The target is a DUF167 family protein from Rheinheimera.

Target sequence: MLKPLPGGGFELRLYIQPGASRDQLVGLHDGAIKIAIKAPPVDGKANAYLQQLLADWFGVRKNQLQLVRGELNRQKTWHVAPPCQVPPEFSPYLEAL

Starting nanobody, numbered sequentially along the chain: QVQLQESGGGSVQAGGSLRLSCVASGSTSSIQKMDWYRQAPGKQRELVAGITRSGGAIYGDFVKGRFTISRDNAKNTVYLQMDSLKPEDTAVYYCAAIDRLTRWSYEKYWGHGTQVTVSS

Modelled complex:
């Protein structure tokens, strides 16, 4: 899910599926946004690839993306620092909680 | 300000169907998304389904095609068609709306909930 943070920006709860044939939003997995990515299932490469992919989707700089949980896990929590807006592809995942 | 009112809850036997409705009133023009959540006793509130202004829908993975969210823009109403109901679907169902206040700030509104009870 995508959650607005106090003070601006967003928290992203993701479930990462590496080694895919293309990058795409797949749907929900246990309340996380399931994302398929082309990067191989090697932790350092997947996280760096995902940082750039998220920056491209949000139209922000890489340094606005911070991995805050799940460095070695498929389930990851990222923060997107302001200024940023929700990309159209992510609006279905806005969380009311 | 947005007010949400759920209706359509009740008791049914397993395998039955119910249709929930949520009417939004007040300042509804900036609502981006309307959702159904549910909460069973002792459990966390969980997303059942959500629908954006443009009609894009998402579902919790437990739904497995049994529920359908839809909206009637003219009535500011969202619906949840619940088919093939199971006892595990017993919960209070809440309508929620996400309203965009500025280009980077949002406000959340909740209904009072409607009880759904599925007996075996």
């Amino acid at each position: 899910m995508l959650k607005p943070l106090p003070g601006g920006g967003f928290e992203l709860r993701l479930y990462i599926q590496p080694g895919a044939s293309r990058d795409q939003l797949v749907g929900l997995h246990d309340g996380a946004i399931k994302i398929a990515i082309k990067a191989p299932p090697v932790d350092g490469k997947a996280n760096a690839y995902l940082q750039q992919l998220l920056a491209d989707w949000f139209g922000v700089r890489k340094n606005q993306l911070q991995l805050v949980r799940g460095e070695l896990n498929r389930q990851k929590t990222w923060h997107v620092a302001p200024p940023c807006q929700v990309p159209p592809e992510f609006s279905p995942y806005l969380e009311a909680l | 300000q947005v007010q949400l009112q759920e209706s359509g809850g009740g008791s049914v036997q397993a395998g039955g169907s119910l249709r929930l409705s949520c009417v939004a009133s007040g300042s509804t023009s900036s609502i981006q998304k309307m959702d159904w959540y549910r909460q069973a006793p002792g459990k966390q509130r969980e997303l059942v389904a959500g629908i954006t202004r443009s009609g894009g829908a998402i579902y919790g993975d437990f739904v497995k095609g049994r529920f359908t969210i839809s909206r009637d823009n003219a009535k500011n109403t969202v619906y949840l068609q619940m088919d093939s109901l199971k006892p595990e679907d017993t919960a209070v169902y809440y309508c929620a709306a996400i309203d965009r206040l500025t280009r980077w700030s949002y406000e959340k509104y909740w209904g009072h909930g409607t009880q759904v009870t599925v007996s075996s």

The structures and binding outcomes that follow are computational estimates, and none has been measured.

The first step, Trp104Tyr, may render the binder more potent than its parent, the starting nanobody. In CDR3, the tryptophan only grazes target Cys84, whereas tyrosine lies against both Cys84 and Gln85. The smaller side chain probably settles more closely against this target loop. The edit is carried forward, and the variant becomes the parent.

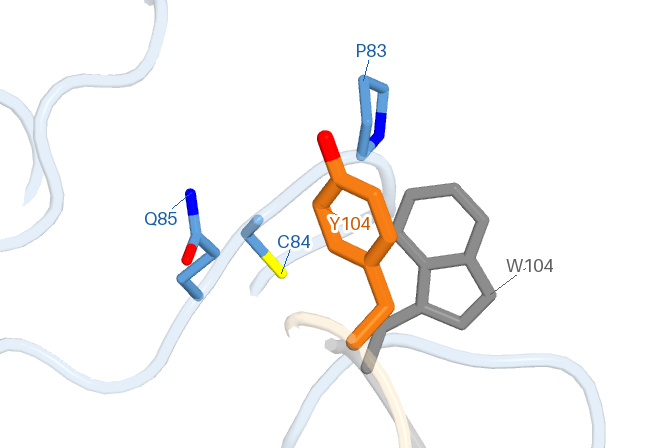
Trp104Tyr beside target Pro83, Cys84 and Gln85, with the old side chain gray, the new one orange and target residues blue. The close-ups each come from a single predicted structure, whose polar contacts are dashed; a bond that most other predictions lack is treated as absent in the text.

In the Ile98Val variant, predicted recognition of the target is far poorer than in the parent. Ile98, in CDR3, rests against target Leu94 and Ala96, and with valine the complex can no longer be modelled reliably. Valine is only one carbon smaller, so this nonpolar contact seems to depend on the full reach of isoleucine. Ile98 stays.

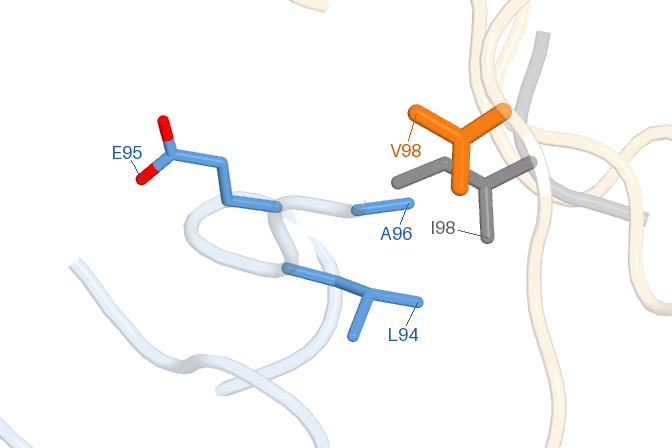
Ile98Val with target Leu94, Glu95 and Ala96.

Ile58Leu + Leu101Ser has essentially no effect on predicted binding. In CDR2, leucine keeps the contacts of Ile58 with target Pro92 and Tyr93 and adds Leu28. Neither side chain at CDR3 position 101 engages the target consistently. Elsewhere, binder Tyr104 gains target Pro83, binder Tyr106 trades target Leu94 for Pro4, and binder Lys108 loses its hydrogen bond to the backbone of target Ala96. These changes may cancel out, and the parent is retained.

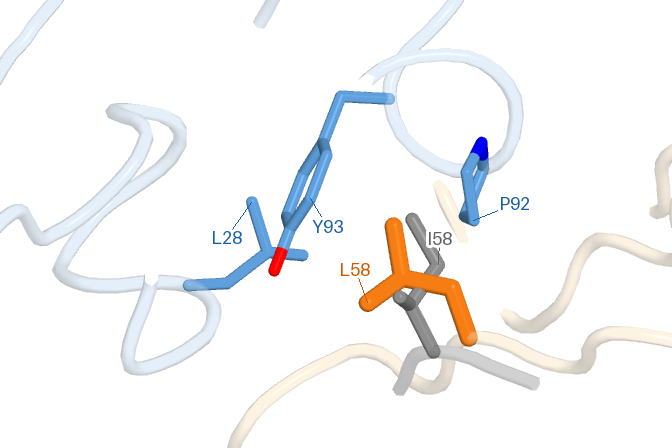
Ile58Leu with target Leu28, Pro92 and Tyr93.

Lys33Arg may render the binder much less potent than the parent. Lys33, in CDR1, leans on target Pro92 and forms hydrogen bonds to the backbone of Pro92 and Leu94. The arginine variant has no dependable placement on the target. Arginine keeps the positive charge, but its broad, flat end presumably cannot fit where the compact amino group of lysine meets the backbone. Lys33 stays.

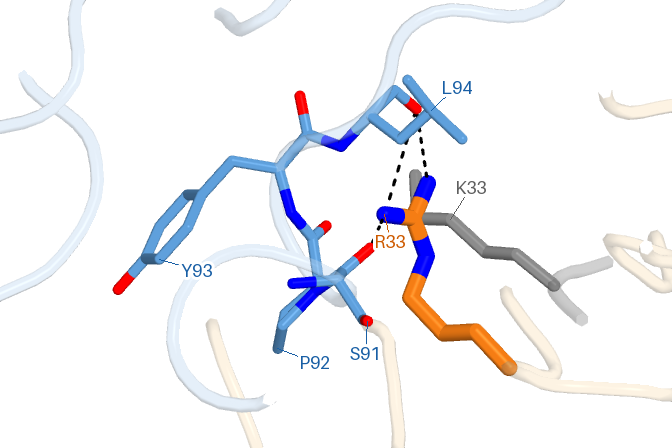
Lys33Arg with target Ser91, Pro92, Tyr93 and Leu94.

In the Thr52Glu + Tyr104Ser variant, predicted recognition is far poorer, and the binding arrangement becomes uncertain. In the parent, Thr52 of CDR2 sits against Ser91 and Pro92 in a short target helix, while Tyr104 covers target Cys84 and Gln85. Glutamate brings length and charge to a compact, uncharged contact, and serine may be too short to reach the loop. Either could be responsible, and both are discarded.

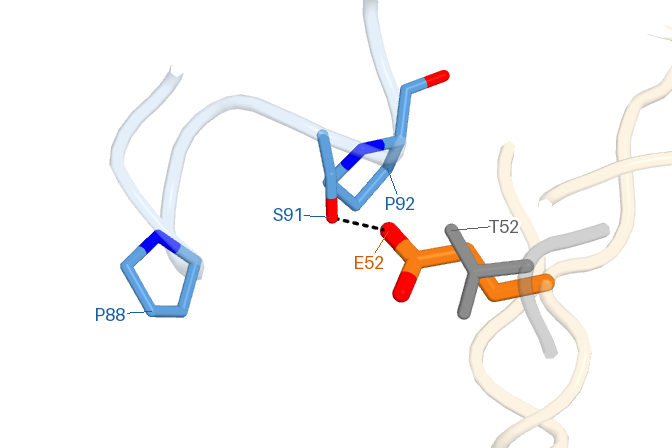
Thr52Glu with target Pro88, Ser91 and Pro92.

Ala96Leu, at the base of the binder's CDR3, is predicted to be strongly unfavorable. Leucine turns a glancing contact with the target's own Ala96 into a firm one. However, binder Arg45 loses its contact with target Leu97, and binder Lys108 loses its hydrogen bond to the backbone of that residue. The added bulk appears to displace the end of the target chain, costing more than it gains. The binder keeps alanine.

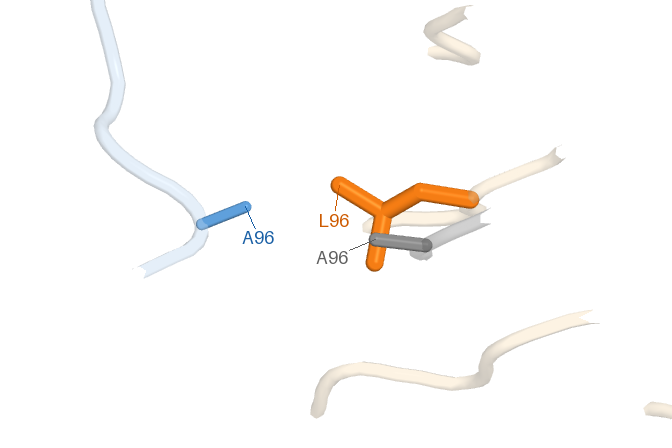
Binder Ala96Leu beside the target's Ala96.

Ile98Thr + Lys108Arg may render the binder far less potent. Threonine puts a shorter, polar side chain where Ile98 meets target Leu94 and Ala96. Arginine reshapes CDR3 position 108, where lysine touches target Ala96 and forms hydrogen bonds to the backbone of Ala96 and Leu97. No reliable complex emerges. Shortening residue 98 has already proved costly, so this step says little about arginine alone. Neither edit is kept.

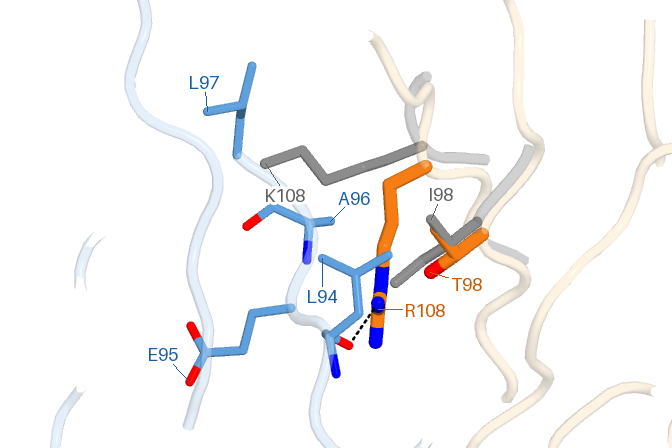
Lys108Arg and Ile98Thr with target Leu94, Glu95, Ala96 and Leu97.

In the Tyr59Gly + Tyr104Met variant, predicted recognition falls far below that of the parent, and the binder's position is unresolved. Tyr59 only brushes target Leu28, but glycine could loosen CDR2. Methionine replaces the ring lying against target Cys84 and Gln85 with a flexible, nonpolar chain. The two effects cannot be separated, and the parent stands.

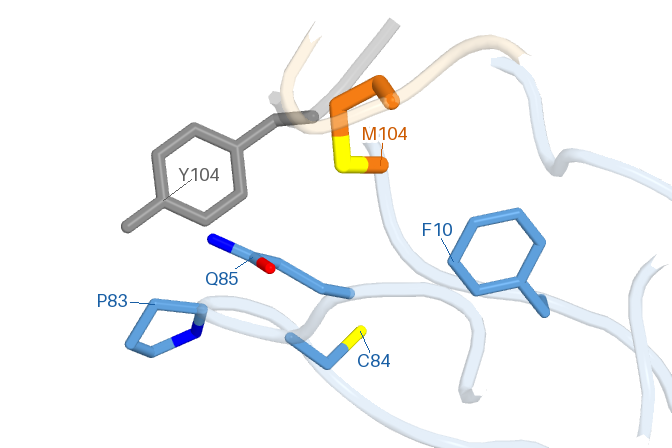
Tyr104Met with target Phe10, Pro83, Cys84 and Gln85.

Arg103Leu is predicted to be roughly neutral. At this CDR3 position, leucine lies against target Gln85 just as arginine does, although binder Arg100 loses its hydrogen bond to that glutamine. The contact seems to rely more on the carbon portion of the side chain than on its charge. With no clear gain, Arg103 is retained.

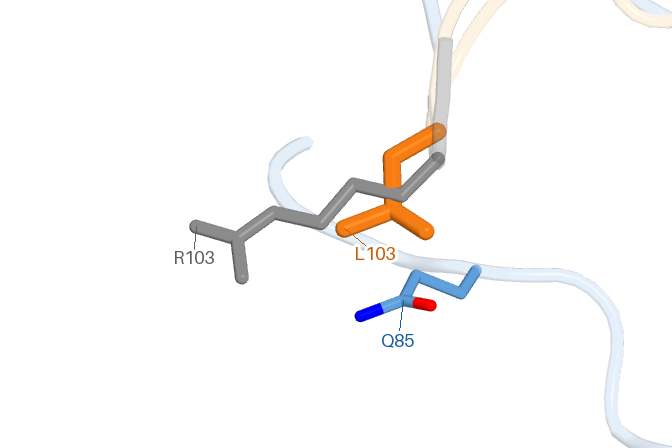
Arg103Leu beside target Gln85.

Tyr106Met + Lys108Trp may render the binder much less potent. Tyr106, in CDR3, lies on a hydrophobic patch formed by target Phe10, Val86 and Leu94, and methionine lacks its broad, flat surface. Tryptophan removes the amino group with which Lys108 holds the backbone of target Ala96 and Leu97. The variant yields no trustworthy complex, plausibly through either loss, and is set aside.

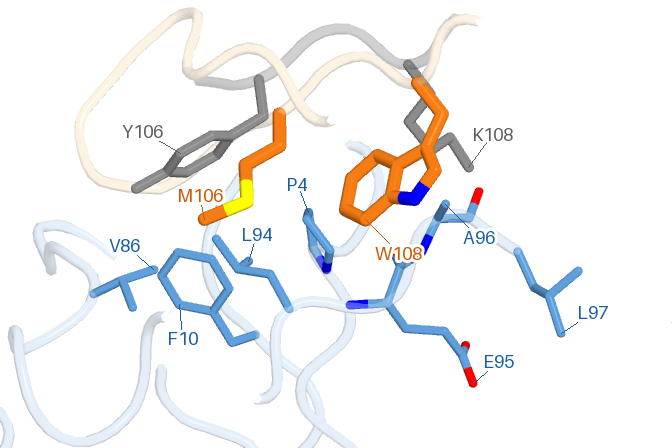
Lys108Trp and Tyr106Met, laid onto the parent's pose, with target Pro4, Phe10, Val86, Leu94, Glu95, Ala96 and Leu97.

In the Ile98Met + Tyr106Gln variant, predicted recognition is poorer than in the parent. Met98 preserves the contacts with target Leu94 and Ala96 and adds Glu95, but Gln106 leaves the hydrophobic patch and only skims target Pro4. The rest of CDR3 shifts as well. Binder Leu101 reaches target Leu94, binder Tyr104 exchanges target Cys84 for Gly8, and binder Arg100 and Arg103 release target Gln85. The polar glutamine is the likelier cause, though it is not tested alone. Both edits are dropped.

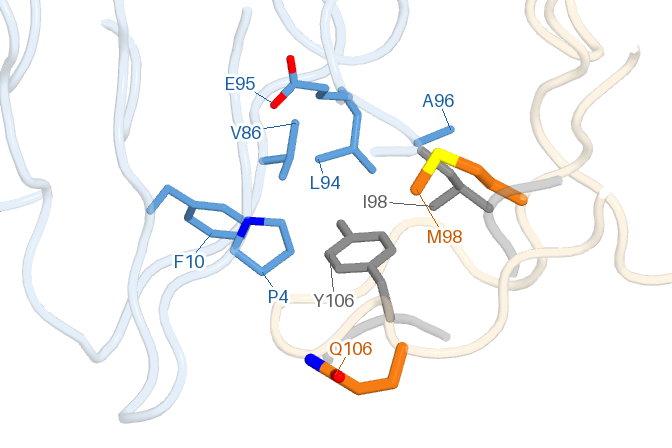
Ile98Met and Tyr106Gln with target Pro4, Phe10, Val86, Leu94, Glu95 and Ala96.

Asp35Asn is strongly unfavorable for predicted binding. This CDR1 residue makes only light contact, with target Leu94 and Ala96 before the edit and with Leu94 and Glu95 after it. Once its charge is gone, target Glu95 forms a hydrogen bond with binder Tyr37 and a salt bridge with binder Lys108. Meanwhile Tyr37, a framework residue, loses its hydrogen bond to the backbone of target Ala96 and its packing with Ala96 and Leu97. Aspartate may keep the like-charged Glu95 turned away, helping the target's tail lie in a better arrangement. Asp35 stays.

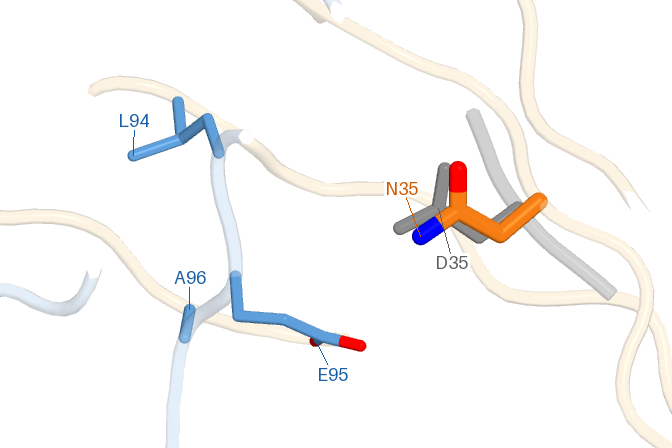
Asp35Asn with target Leu94, Glu95 and Ala96.

Arg103Gly may render the binder less potent than the parent. Glycine retains only a trace of the contact with target Gln85, and a new contact between binder Tyr106 and target Pro4 does not compensate. Since leucine is tolerated here, the position probably needs a side chain large enough to meet Gln85, and glycine may also make the loop too mobile. Arg103 stays.

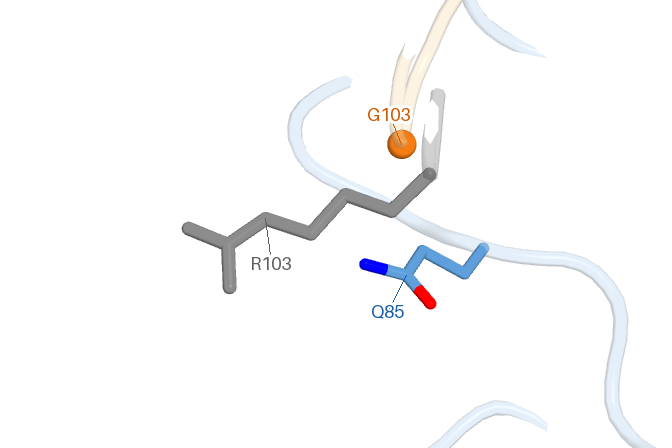
Arg103Gly beside target Gln85.

In the Arg100Glu + Tyr104Glu variant, predicted recognition is improved over the parent. Glu100, in CDR3, gives up the arginine's hydrogen bond to target Gln85 and makes no lasting contact, while Glu104 keeps target Cys84 but leaves Gln85. Binder Arg103 now forms a hydrogen bond to Gln85, and binder Tyr106 adds target Pro4. The gain may come from this resettling of CDR3, since neither glutamate makes a new contact. An aromatic ring is evidently not required at position 104. Both edits pass into the new parent.

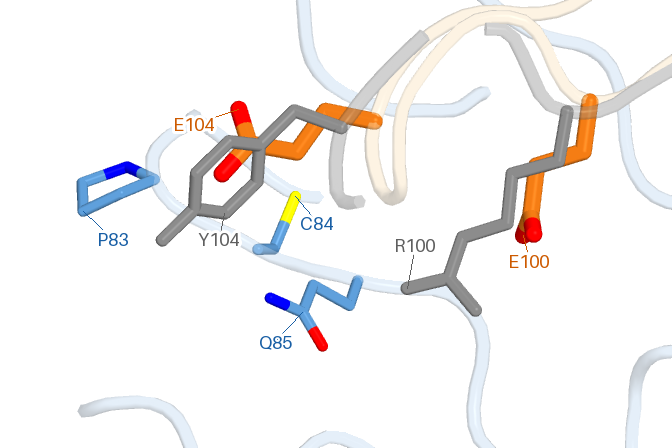
Tyr104Glu and Arg100Glu with target Pro83, Cys84 and Gln85.

Ile58Leu + Leu101Ser, applied to this parent, is predicted to be unfavorable. Leu58 again adds target Leu28 to Pro92 and Tyr93, and position 101 again has no stable partner. This time binder Glu104 loses target Cys84. Ser101 might alter the shape of CDR3, but neither edit is isolated. A pair that is neutral in one parent can thus be costly in another, and it is not adopted.

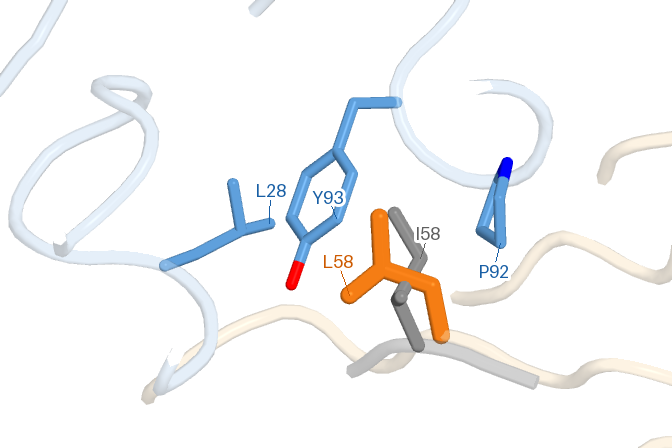
Ile58Leu with target Leu28, Pro92 and Tyr93.

Lys33Ala + Thr52Tyr may render the binder far less potent, and the variant cannot be placed on the target with confidence. Alanine cannot supply the hydrogen bonds from Lys33 to the backbone of target Pro92 and Leu94. Tyrosine puts a large ring where Thr52 fits against target Ser91 and Pro92. Lost bonding, crowding or both could explain the result, and the parent is unchanged.

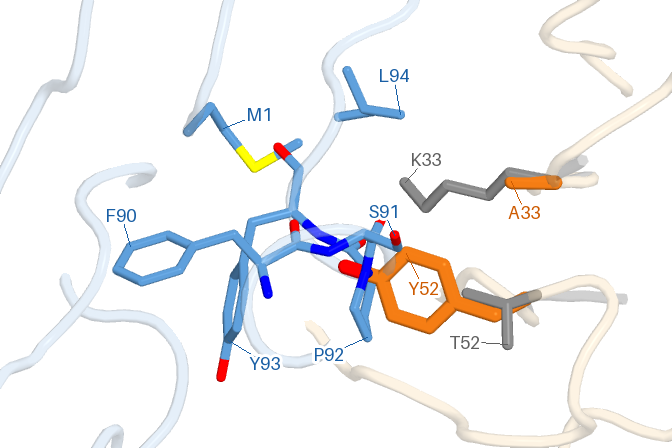
Thr52Tyr and Lys33Ala, laid onto the parent's pose, with target Met1, Phe90, Ser91, Pro92, Tyr93 and Leu94.

In the Glu100Arg variant, predicted recognition is about equal to that of the parent. The restored arginine only grazes target Gln85, and binder Tyr106 loses target Pro4. Because reversing the charge at position 100 matters so little, the earlier gain from the paired glutamates probably comes mainly from Tyr104Glu. The parent keeps Glu100.

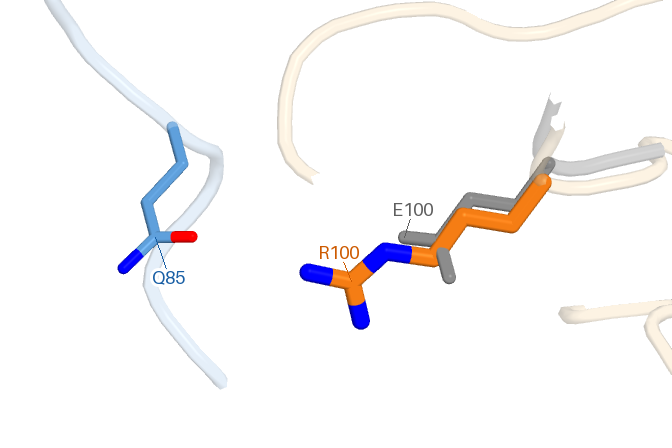
Glu100Arg beside target Gln85.

Ile98Val, made in the current parent, is predicted to be strongly unfavorable. Isoleucine spans target Leu94, Glu95 and Ala96, whereas valine reaches only Leu94. Binder Glu104 also loses target Cys84. Binder Lys33 gains packing with target Leu94, and binder Asp61 moves away from the like charge of target Asp30, but these changes do not make up the loss. The result again suggests that position 98 needs its length, and Ile98 stays.

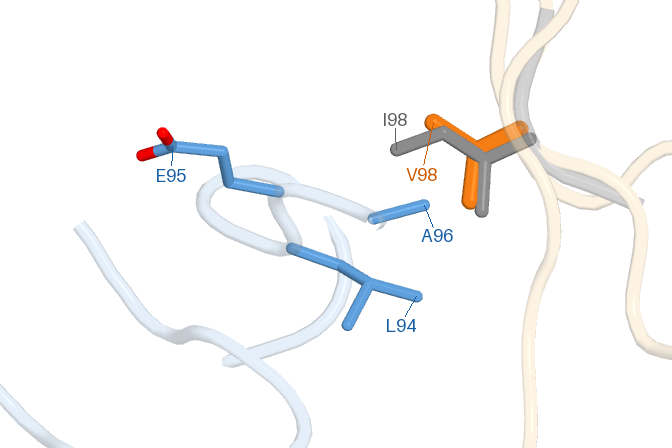
Ile98Val with target Leu94, Glu95 and Ala96.

Tyr59Met may leave the binder about as potent as the parent. Both side chains make only marginal contact with target Leu28, so the ring seems to contribute little. Binder Asp61 no longer sits close to target Asp30, yet easing this possible repulsion brings no clear benefit. The edit is not carried forward.

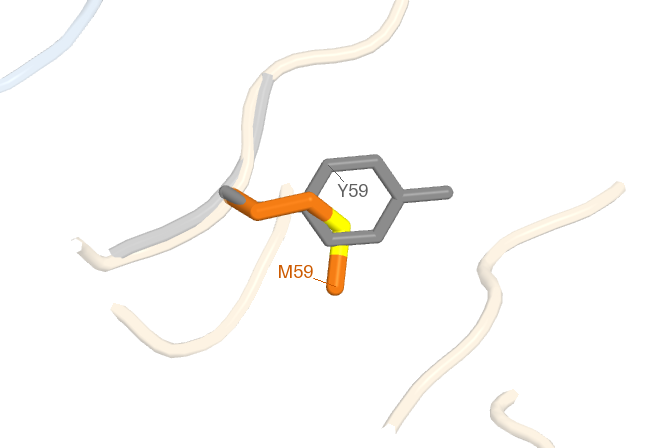
Tyr59Met, with no target residue close enough to be drawn.

The best design overall is the starting nanobody with Arg100Glu + Trp104Glu, position 104 having passed through tyrosine. It is predicted to bind better than the start, and its modelled interface is moderately confident.

Final sequence: QVQLQESGGGSVQAGGSLRLSCVASGSTSSIQKMDWYRQAPGKQRELVAGITRSGGAIYGDFVKGRFTISRDNAKNTVYLQMDSLKPEDTAVYYCAAIDELTRESYEKYWGHGTQVTVSS

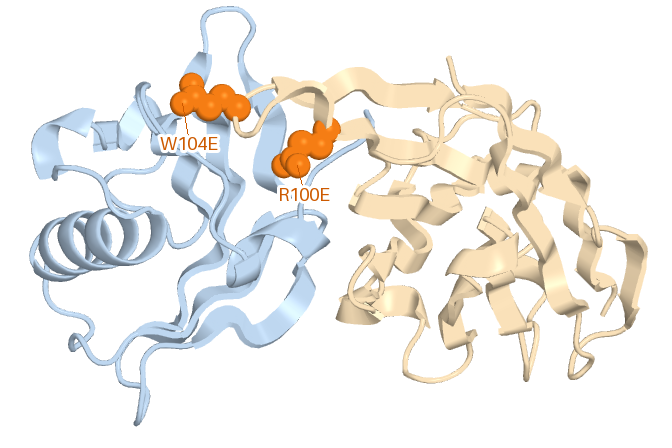
The final complex, with the target pale blue, the binder pale orange and the side chains that differ from the start as orange spheres.

The predictions favor a binder that holds the target from Ser91 to Leu97 through backbone hydrogen bonds and closely fitted packing. On the binder, this means lysine at 33 for the backbone of target Pro92 and Leu94, and the full length of isoleucine at 98 for target Leu94 to Ala96. Binder Tyr37 and Lys108 form hydrogen bonds to the backbone at the end of the target chain, with framework Arg45 and Trp110 packed alongside. A small alanine at binder position 96 and an acidic aspartate at 35 appear to preserve this arrangement. Binder Thr52 and Ile58 cover the target helix, and binder Tyr106 gives the patch around target Phe10, Val86 and Leu94 an aromatic partner. The case for Thr52, Ile58, Tyr106 and Lys108 rests only on their contacts and on paired edits.

There is more freedom near target Cys84 and Gln85. The predictions favor glutamate at binder position 104, followed by tyrosine and then tryptophan, and a substantial side chain such as arginine or leucine at 103. Position 100 accepts either charge, and 59 accepts methionine. They disfavor shortening residue 98, enlarging 96, neutralizing 35, putting arginine at 33 or glycine at 103, and gaining side-chain contacts at the expense of the hydrogen bonds to the target's backbone.